The target is a High mobility group protein D-like sequence from the melanogaster subgroup, possibly a single domain of the full protein. The site considered here is largely helical, formed by one stretch from a methionine to a tyrosine and a second further along the chain. The binder is a nanobody (VHH), numbered sequentially along its chain.

Target sequence: MPHCGPRPKKPVNEFLMWINSAGRNYIRAMHPGISPQEVLMKGSEMWGAMVDEEKVVWQEAARTAMADYKKKLEKWNTHKEQSEKTTQTDETVDRSA

Starting nanobody: QVQLVESGGGLVQTGDSLRLSCAASGRTSSLSFMGWFRQAPGKERELVAAIILAVDATYYADFAKGRFTISRDNAKNMLYLRMSSLKPEDTAVYYCAASSGGSNLVRAESWDYWGQGTQVTVSS

Folding the sequences together gives this model.
């Protein structure tokens, strides 16, 4: 089938995965009224204070998500190339300028 | 606020497969992670596998990679652990766990909710 749906989205890195999954809610609970920029700054400080053993689950989850994204992107590029070849043929006939 | 109930444990032989199930109920929408721990006699609980719910990303301990698969069914509030190529070293009580927060997921102390556990015994 020639349908390639939407381009896959690149996954977030391990820090953003942590802060979007758990860290943001924790920081907001500890600092009511904190701005989104301040949440990211506080989260970066907390993340930087973690040792590698505390980060391992997030690092591995991010690696797995990236690998899955690359597989989906490869399939999407193959279908896009087929669609562009068909469209480019039609456009070449139309675009003789 | 969240109740977790495991099932599917039992006595199996080396090389067998087994699927554990965990039914979650209560205020599950607030959860950030679900996962499986195991505890062998005389040892501390250790993380087997986890799902980060917001992004559906998974983690596996080294001993589980290639043999175990964690998955979930959001519509049924179920978490699964399919274990294959089981070894006597996998003998343990397996616990379903969940949490609404935290960062150090390998530590049992980071997890808020626990099931009662299901025994898996792998014989030679």
């Amino acid at each position: 089938m020639p349908h390639c749906g939407p381009r896959p989205k690149k996954p977030v890195n391990e820090f953003l995965m942590w802060i979007n999954s758990a860290g943001r809610n924790y920081i907001r609970a500890m600092h009511p009224g904190i701005s989104p920029q301040e949440v990211l700054m506080k989260g970066s400080e907390m993340w930087g204070a973690m040792v590698d053993e505390e980060k391992v689950v997030w690092q591995e989850a991010a690696r797995t998500a990236m690998a899955d994204y690359k597989k989906k992107l490869e399939k999407w590029n193959t279908h896009k190339e087929q669609s562009e070849k068909t469209t480019q043929t039609d456009e070449t006939v139309d675009r003789s300028a | 606020q969240v109740q977790l109930v495991e099932s599917g444990g039992g006595l199996v032989q080396t090389g067998d497969s087994l699927r554990l199930s965990c039914a979650a109920s209560g205020r599950t929408s607030s959860l950030s992670f679900m996962g499986w721990f195991r505890q062998a006699p005389g040892k501390e609980r250790e993380l087997v596998a986890a799902i980060i719910l917001a992004v559906d990303a998974t983690y596996y301990a080294d001993f589980a990679k290639g043999r175990f698969t964690i998955s979930r069914d959001n519509a049924k509030n179920m978490l699964y652990l399919r274990m294959s190529s089981l070894k006597p070293e996998d003998t343990a009580v397996y616990y379903c766990a969940a949490s609404s927060g935290g960062s150090n997921l390998v530590r049992a102390e980071s997890w808020d909710y626990w099931g009662q556990g299901t025994q898996v015994t792998v014989s030679s």

All structures and effects on binding are computational judgements from a model of the interface, not measurements. Each replacement is made in the nanobody and compared with the baseline, the best design up to that step.

## Step 1: Y59

With Y59->I in place, predicted binding falls. This CDR2 replacement exchanges an aromatic ring for a smaller, branched side chain. Neither the starting design nor the variant is placed reliably on the target, so contacts cannot explain the decline.

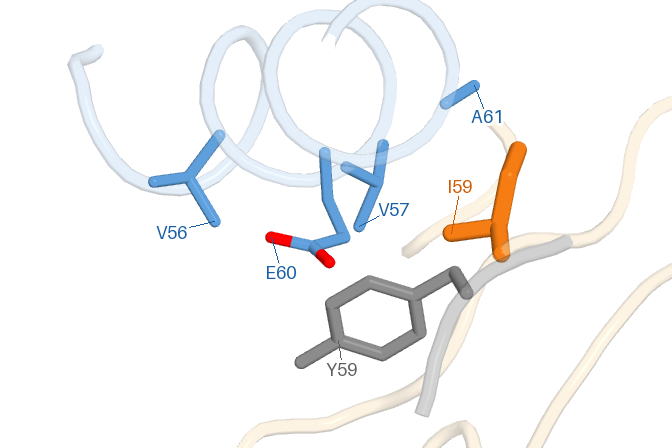
Y59->I with target V56, V57, E60 and A61, showing the old side chain in gray, the new one in orange and target residues in blue. Throughout, dashed lines are the polar contacts of just the one model drawn; some don't hold up in repeat predictions, and the text doesn't count them.

## Step 2: N104

The N104->L variant is predicted to bind about as well as the baseline. In CDR3, the new leucine lies against target V57 and W58, plausible partners for a nonpolar side chain, whereas the asparagine had no dependable placement. The contact brings no evident advantage, and N104 stays.

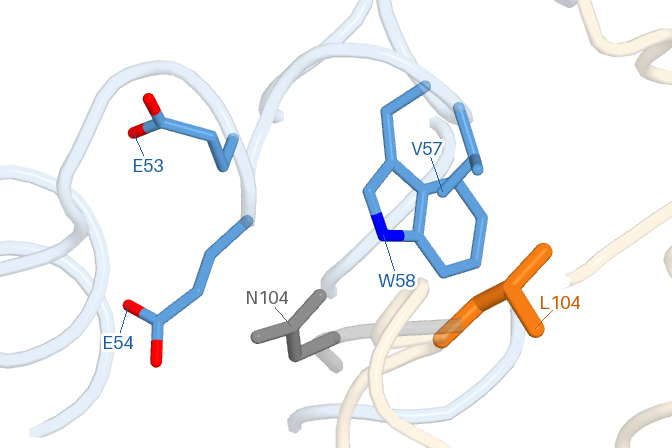
N104->L with target E53, E54, V57 and W58.

## Step 3: L105

Here L105->M lowers predicted binding. Methionine keeps this CDR3 position hydrophobic but is unbranched and more flexible. The binding arrangement is uncertain with either residue, leaving the cause open.

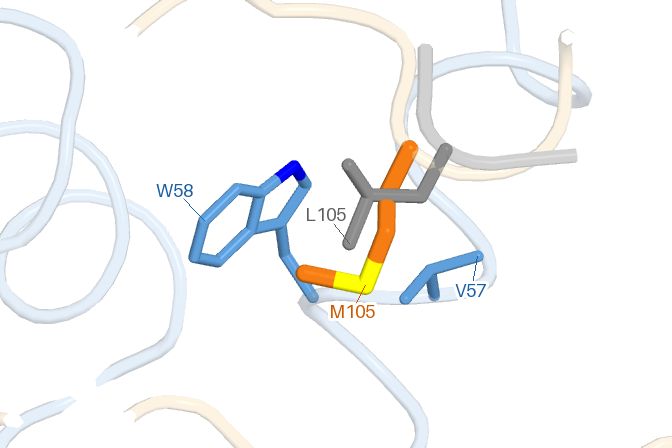
L105->M with target V57 and W58.

## Step 4: F33 and T58

Once F33->Y and T58->I are introduced, the modelled interaction weakens. The first adds a hydroxyl in CDR1, and the second removes one in CDR2. No reliable complex emerges, and their effects cannot be separated.

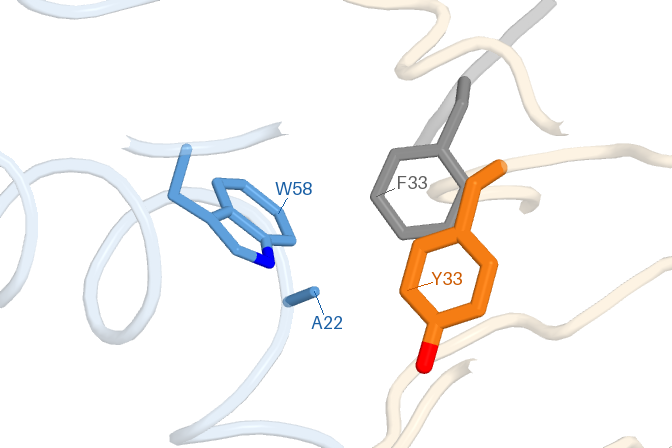
F33->Y with target A22 and W58.

## Step 5: S103

Following S103->G, the nanobody is expected to bind more weakly. Glycine may loosen CDR3, but without a trustworthy model of the complex this is conjecture.

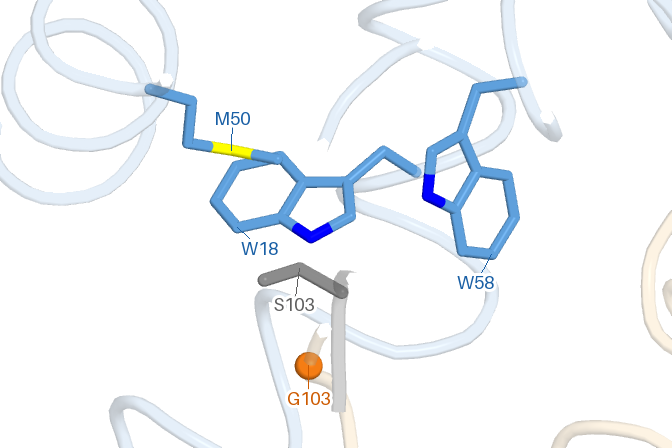
S103->G with target W18, M50 and W58.

## Step 6: A57 and T58

With A57->M and T58->Q in place, computed binding falls. Both lengthen side chains in CDR2, yet the nanobody's position remains unresolved and no contact accounts for the result. The starting design is still the baseline.

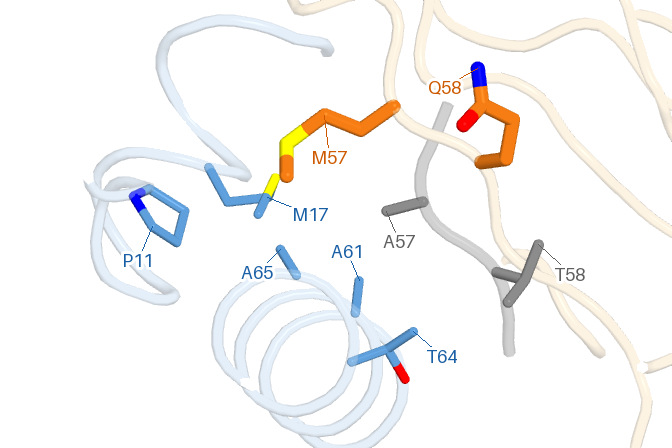
A57->M and T58->Q with target P11, M17, A61, T64 and A65.

## Step 7: A54 and G102

The variant carrying A54->T and G102->F is predicted to bind more tightly than the baseline. The nanobody now has a defined position, with T54 in CDR2 against target S21 and F102 in CDR3 against target W18 and Y26. Threonine offers a small polar partner for serine, and phenylalanine offers a ring to aromatic neighbours. This step cannot apportion the gain, and both replacements are carried forward.

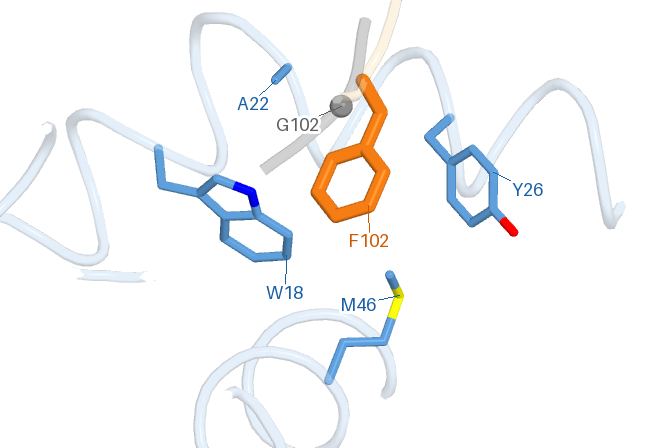
G102->F with target W18, A22, Y26 and M46.

## Step 8: T54 and N104

Here T54->I with N104->L lowers predicted binding. Position 54 still touches target S21, and position 104 still touches target E54. That glutamate also gains hydrogen bonds from the backbone of nanobody L105 and V106, and packing from V106. Despite these additions, both replacements put nonpolar side chains beside polar partners, which may explain the decline. Neither is kept.

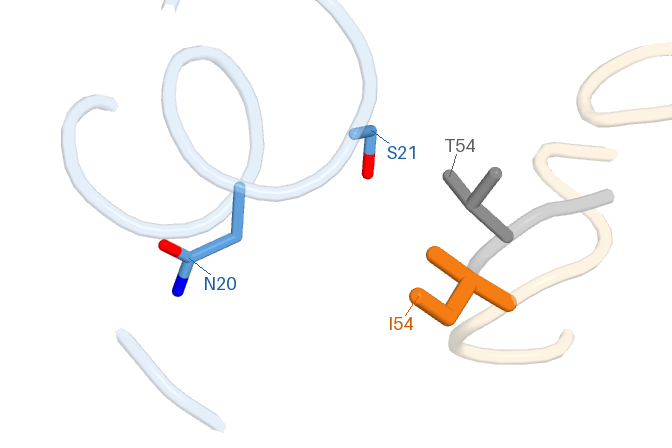
T54->I with target N20 and S21.

## Step 9: S103 and V106

Once S103->K and V106->L are introduced, the modelled interaction strengthens. Where V106 rested against target E53, the longer leucine reaches target V56 and V57, a better chemical match. Neither serine nor lysine at 103 holds a consistent contact at this stage, and nanobody V55 shifts from target M17 to S21. The leucine's packing is a plausible source of the gain, although it is not tested alone. Both replacements enter the baseline.

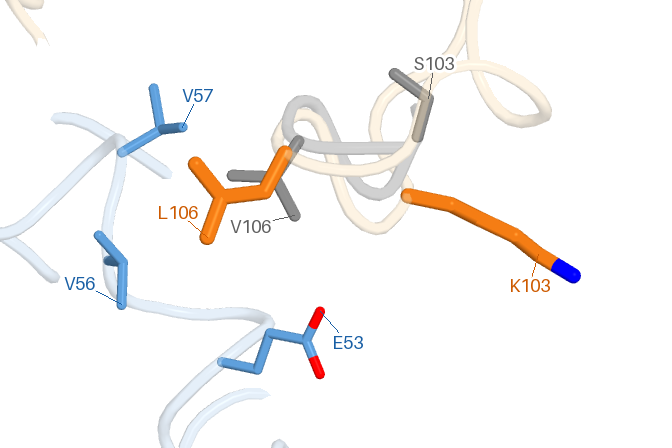
V106->L and S103->K with target E53, V56 and V57.

## Step 10: R107

Following R107->A, the nanobody is expected to bind much more weakly. The CDR3 arginine forms a salt bridge with target E53, whereas alanine makes no lasting contact. This single replacement suggests that a long, positively charged side chain matters beside this acidic part of the helix. R107 stays.

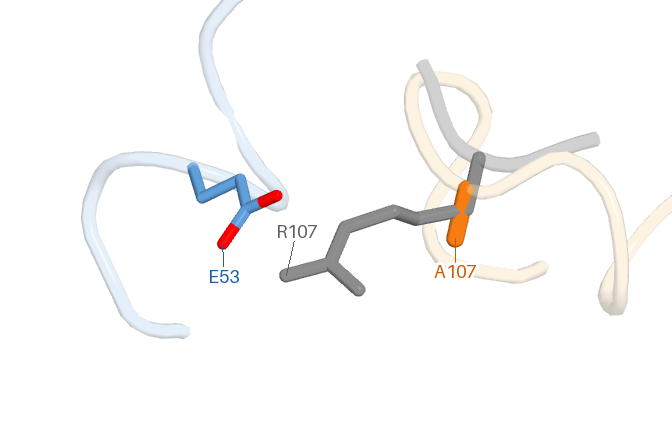
R107->A with target E53.

## Step 11: L105

With L105->G in place, predicted binding falls sharply. Leucine covers target V57 and W58, while glycine only grazes E53 and V57. Elsewhere, nanobody I52 gains target V57, V55 moves from target S21 to M17, and the F102 backbone hydrogen-bonds to target W18. A close approach of like charges, nanobody K65 and target R63, also disappears. These adjustments apparently cannot offset the lost hydrophobic packing, and L105 is retained.

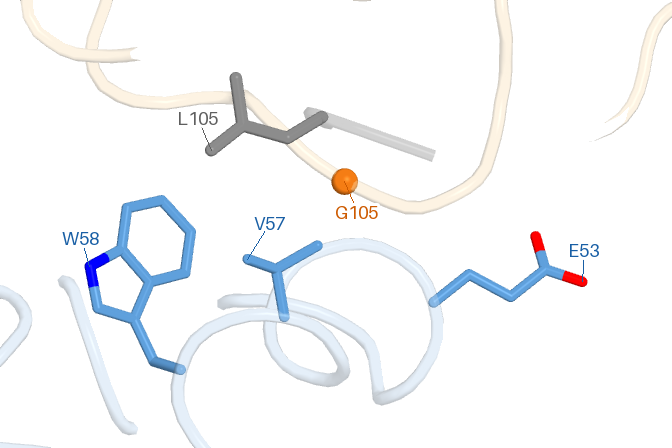
L105->G with target E53, V57 and W58.

## Step 12: T54 and L106

The variant carrying T54->L and L106->G is predicted to bind far more loosely than the baseline. It gives up the threonine, which packs against target S21 and hydrogen-bonds to its backbone, and the leucine that covers target V56 and V57. The nanobody can no longer be placed with confidence. Either loss could be responsible, and the pair is discarded.

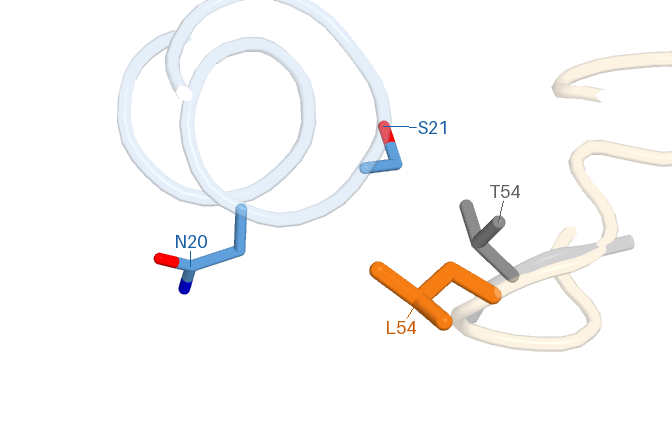
T54->L with target N20 and S21.

## Step 13: L105 and L106

Here L105->V with L106->M greatly lowers predicted binding. The shorter V105 keeps target V57 but loses W58, and M106 keeps target V56 but loses V57. Nanobody S32 gains a hydrogen bond to the target S21 backbone, while V55 leaves that residue. Both replacements are hydrophobic, so side-chain shape and reach appear to matter too. The leucines remain.

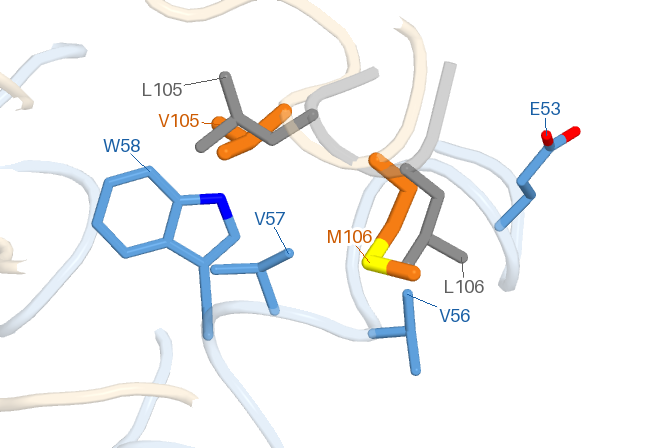
L106->M and L105->V with target E53, V56, V57 and W58.

## Step 14: L105

Once L105->F is introduced, the modelled interaction weakens markedly. Phenylalanine meets the same target residues as leucine, V57 and W58, and the only contact lost is between nanobody N104 and target E53. The contacts explain little of so large a drop, though the bulky, flat ring may fit less well. Leucine has outperformed smaller, larger and more flexible alternatives here, and it stays.

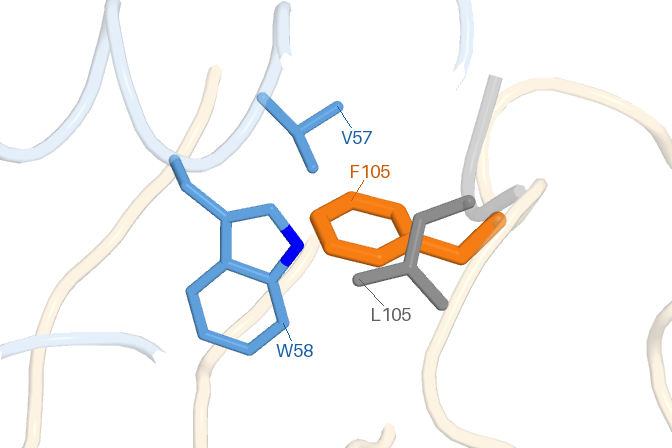
L105->F with target V57 and W58.

## Step 15: F102

Following F102->G, the nanobody is expected to bind more strongly. The ring's packing against target W18, A22, Y26 and M46 gives way to hydrogen bonds from the glycine backbone to W18 and to the backbone of A22. Nanobody S32 now hydrogen-bonds to the target S21 backbone and touches A22. V55 moves from target S21 to M17, and F33 loses target W58.

Removing the ring probably lets the CDR3 main chain settle closer to the helix. This return to the original glycine is carried forward. It also hints that T54 was the useful change in step 7, although the surrounding sequence has since changed.

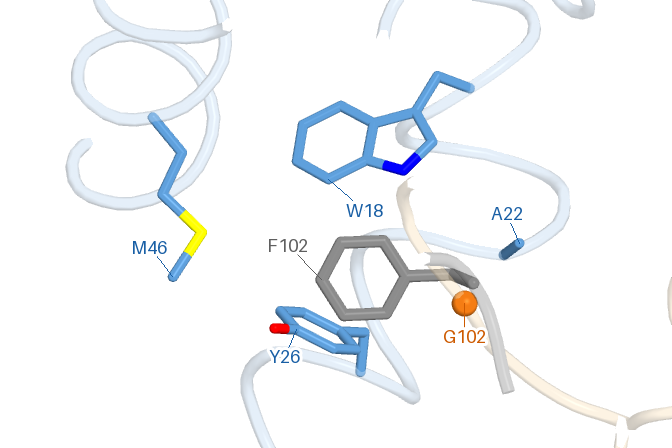
F102->G with target W18, A22, Y26 and M46.

## Step 16: T58 and N104

With T58->N and N104->L in place, computed binding falls steeply. The T58 backbone hydrogen-bonds to target T64, whereas N58 only brushes target E60, A61 and T64. Position 104 stays against target E54, but the G102 hydrogen bonds are lost, as is S32 packing on target A22.

New contacts join nanobody F33 to target W58, K103 to target M46, and the L105 backbone to target E54. The loops seem to reseat less favorably, though neither replacement can be singled out. The baseline is unchanged.

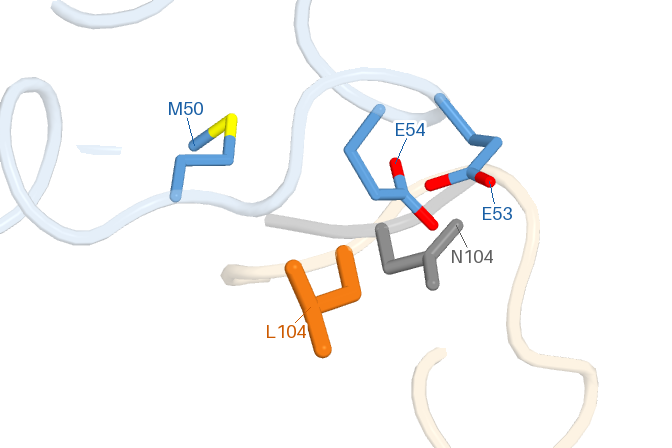
N104->L with target M50, E53 and E54.

## Step 17: I52 and S100

The variant carrying I52->V and S100->L is predicted to bind far more loosely than the baseline. In CDR2, isoleucine spans target M17 and W58, but the shorter valine reaches only W58. In CDR3, the S100 backbone hydrogen-bonds to target N25, and leucine keeps no stable contact.

The hydrogen bonds from nanobody S32 and G102 also disappear, while F33 gains target W58 and K103 packs against target E54. As in step 16, the decline accompanies loss of the G102 bonds, which suggests that they matter. Neither replacement is kept.

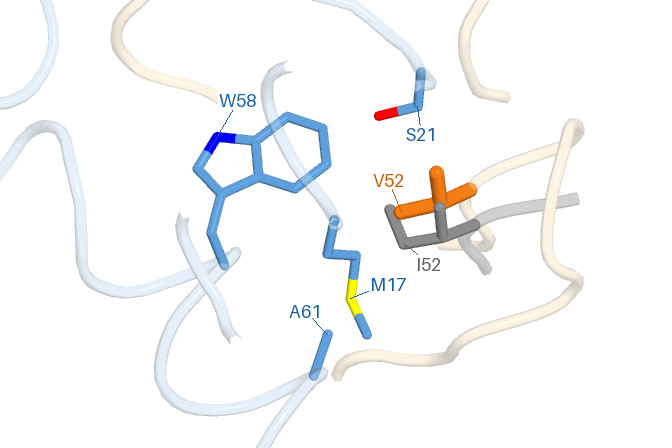
I52->V with target M17, S21, W58 and A61.

## Step 18: L105 and L106

Here L105->D with L106->I greatly lowers predicted binding. The leucines cover target V56, V57 and W58, whereas the variant has no reliable placement. Aspartate brings a negative charge to a hydrophobic patch beside target E53 and E54, a likely mismatch, although isoleucine's different branching may contribute. The pair is discarded.

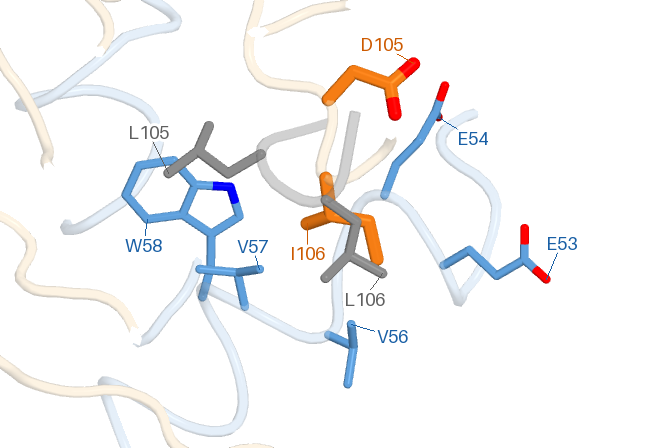
L106->I and L105->D with target E53, E54, V56, V57 and W58.

## Overall design and target preferences

The best design comes from step 15 and differs from the start by A54->T, S103->K and V106->L. It is predicted to bind far better than the start, with a confidently modelled interface.

Final nanobody: QVQLVESGGGLVQTGDSLRLSCAASGRTSSLSFMGWFRQAPGKERELVAAIILTVDATYYADFAKGRFTISRDNAKNMLYLRMSSLKPEDTAVYYCAASSGGKNLLRAESWDYWGQGTQVTVSS

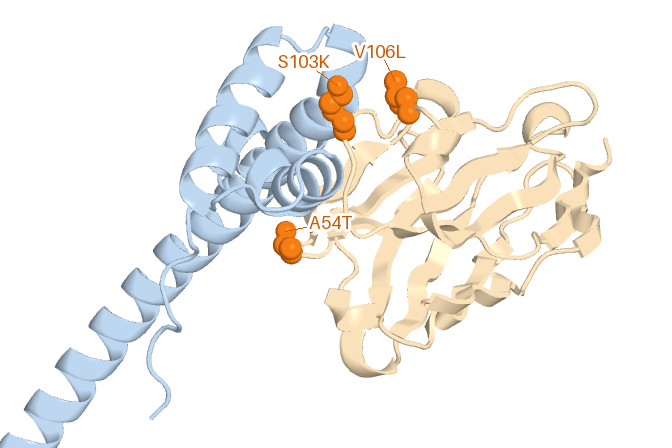
The whole final complex, with the target in pale blue, the nanobody in pale orange and side chains that differ from the start as orange spheres.

The predictions favor leucines at nanobody positions 105 and 106, covering target V56, V57 and W58. Around this hydrophobic core, they favor basic side chains. In the final model, K103 forms a salt bridge with target E54 and packs against target Y26 and M50. Removing R107 is predicted to be costly, although its bridge to target E53 is not among the final model's contacts.

Along target W18 to N25, the predictions favor small residues and hydrogen bonds. Nanobody T54 and S32 bond to target S21, while the backbones of G102 and S100 bond to target W18, A22 and N25. CDR2 supplies further nonpolar packing, with I52, V55 and A57 on target M17 and Y59 on target V57, and the T58 backbone bonds to target T64.

The predictions disfavor shrinking or enlarging L105, removing R107 and placing a ring at 102 in the final sequence. With less certainty, because these were tested in pairs, they also disfavor a charge at 105, a shorter side chain at 52, large nonpolar residues at 54 or 100, and replacing T58 or L106. Leucine at 104 offers no predicted benefit in any setting tried.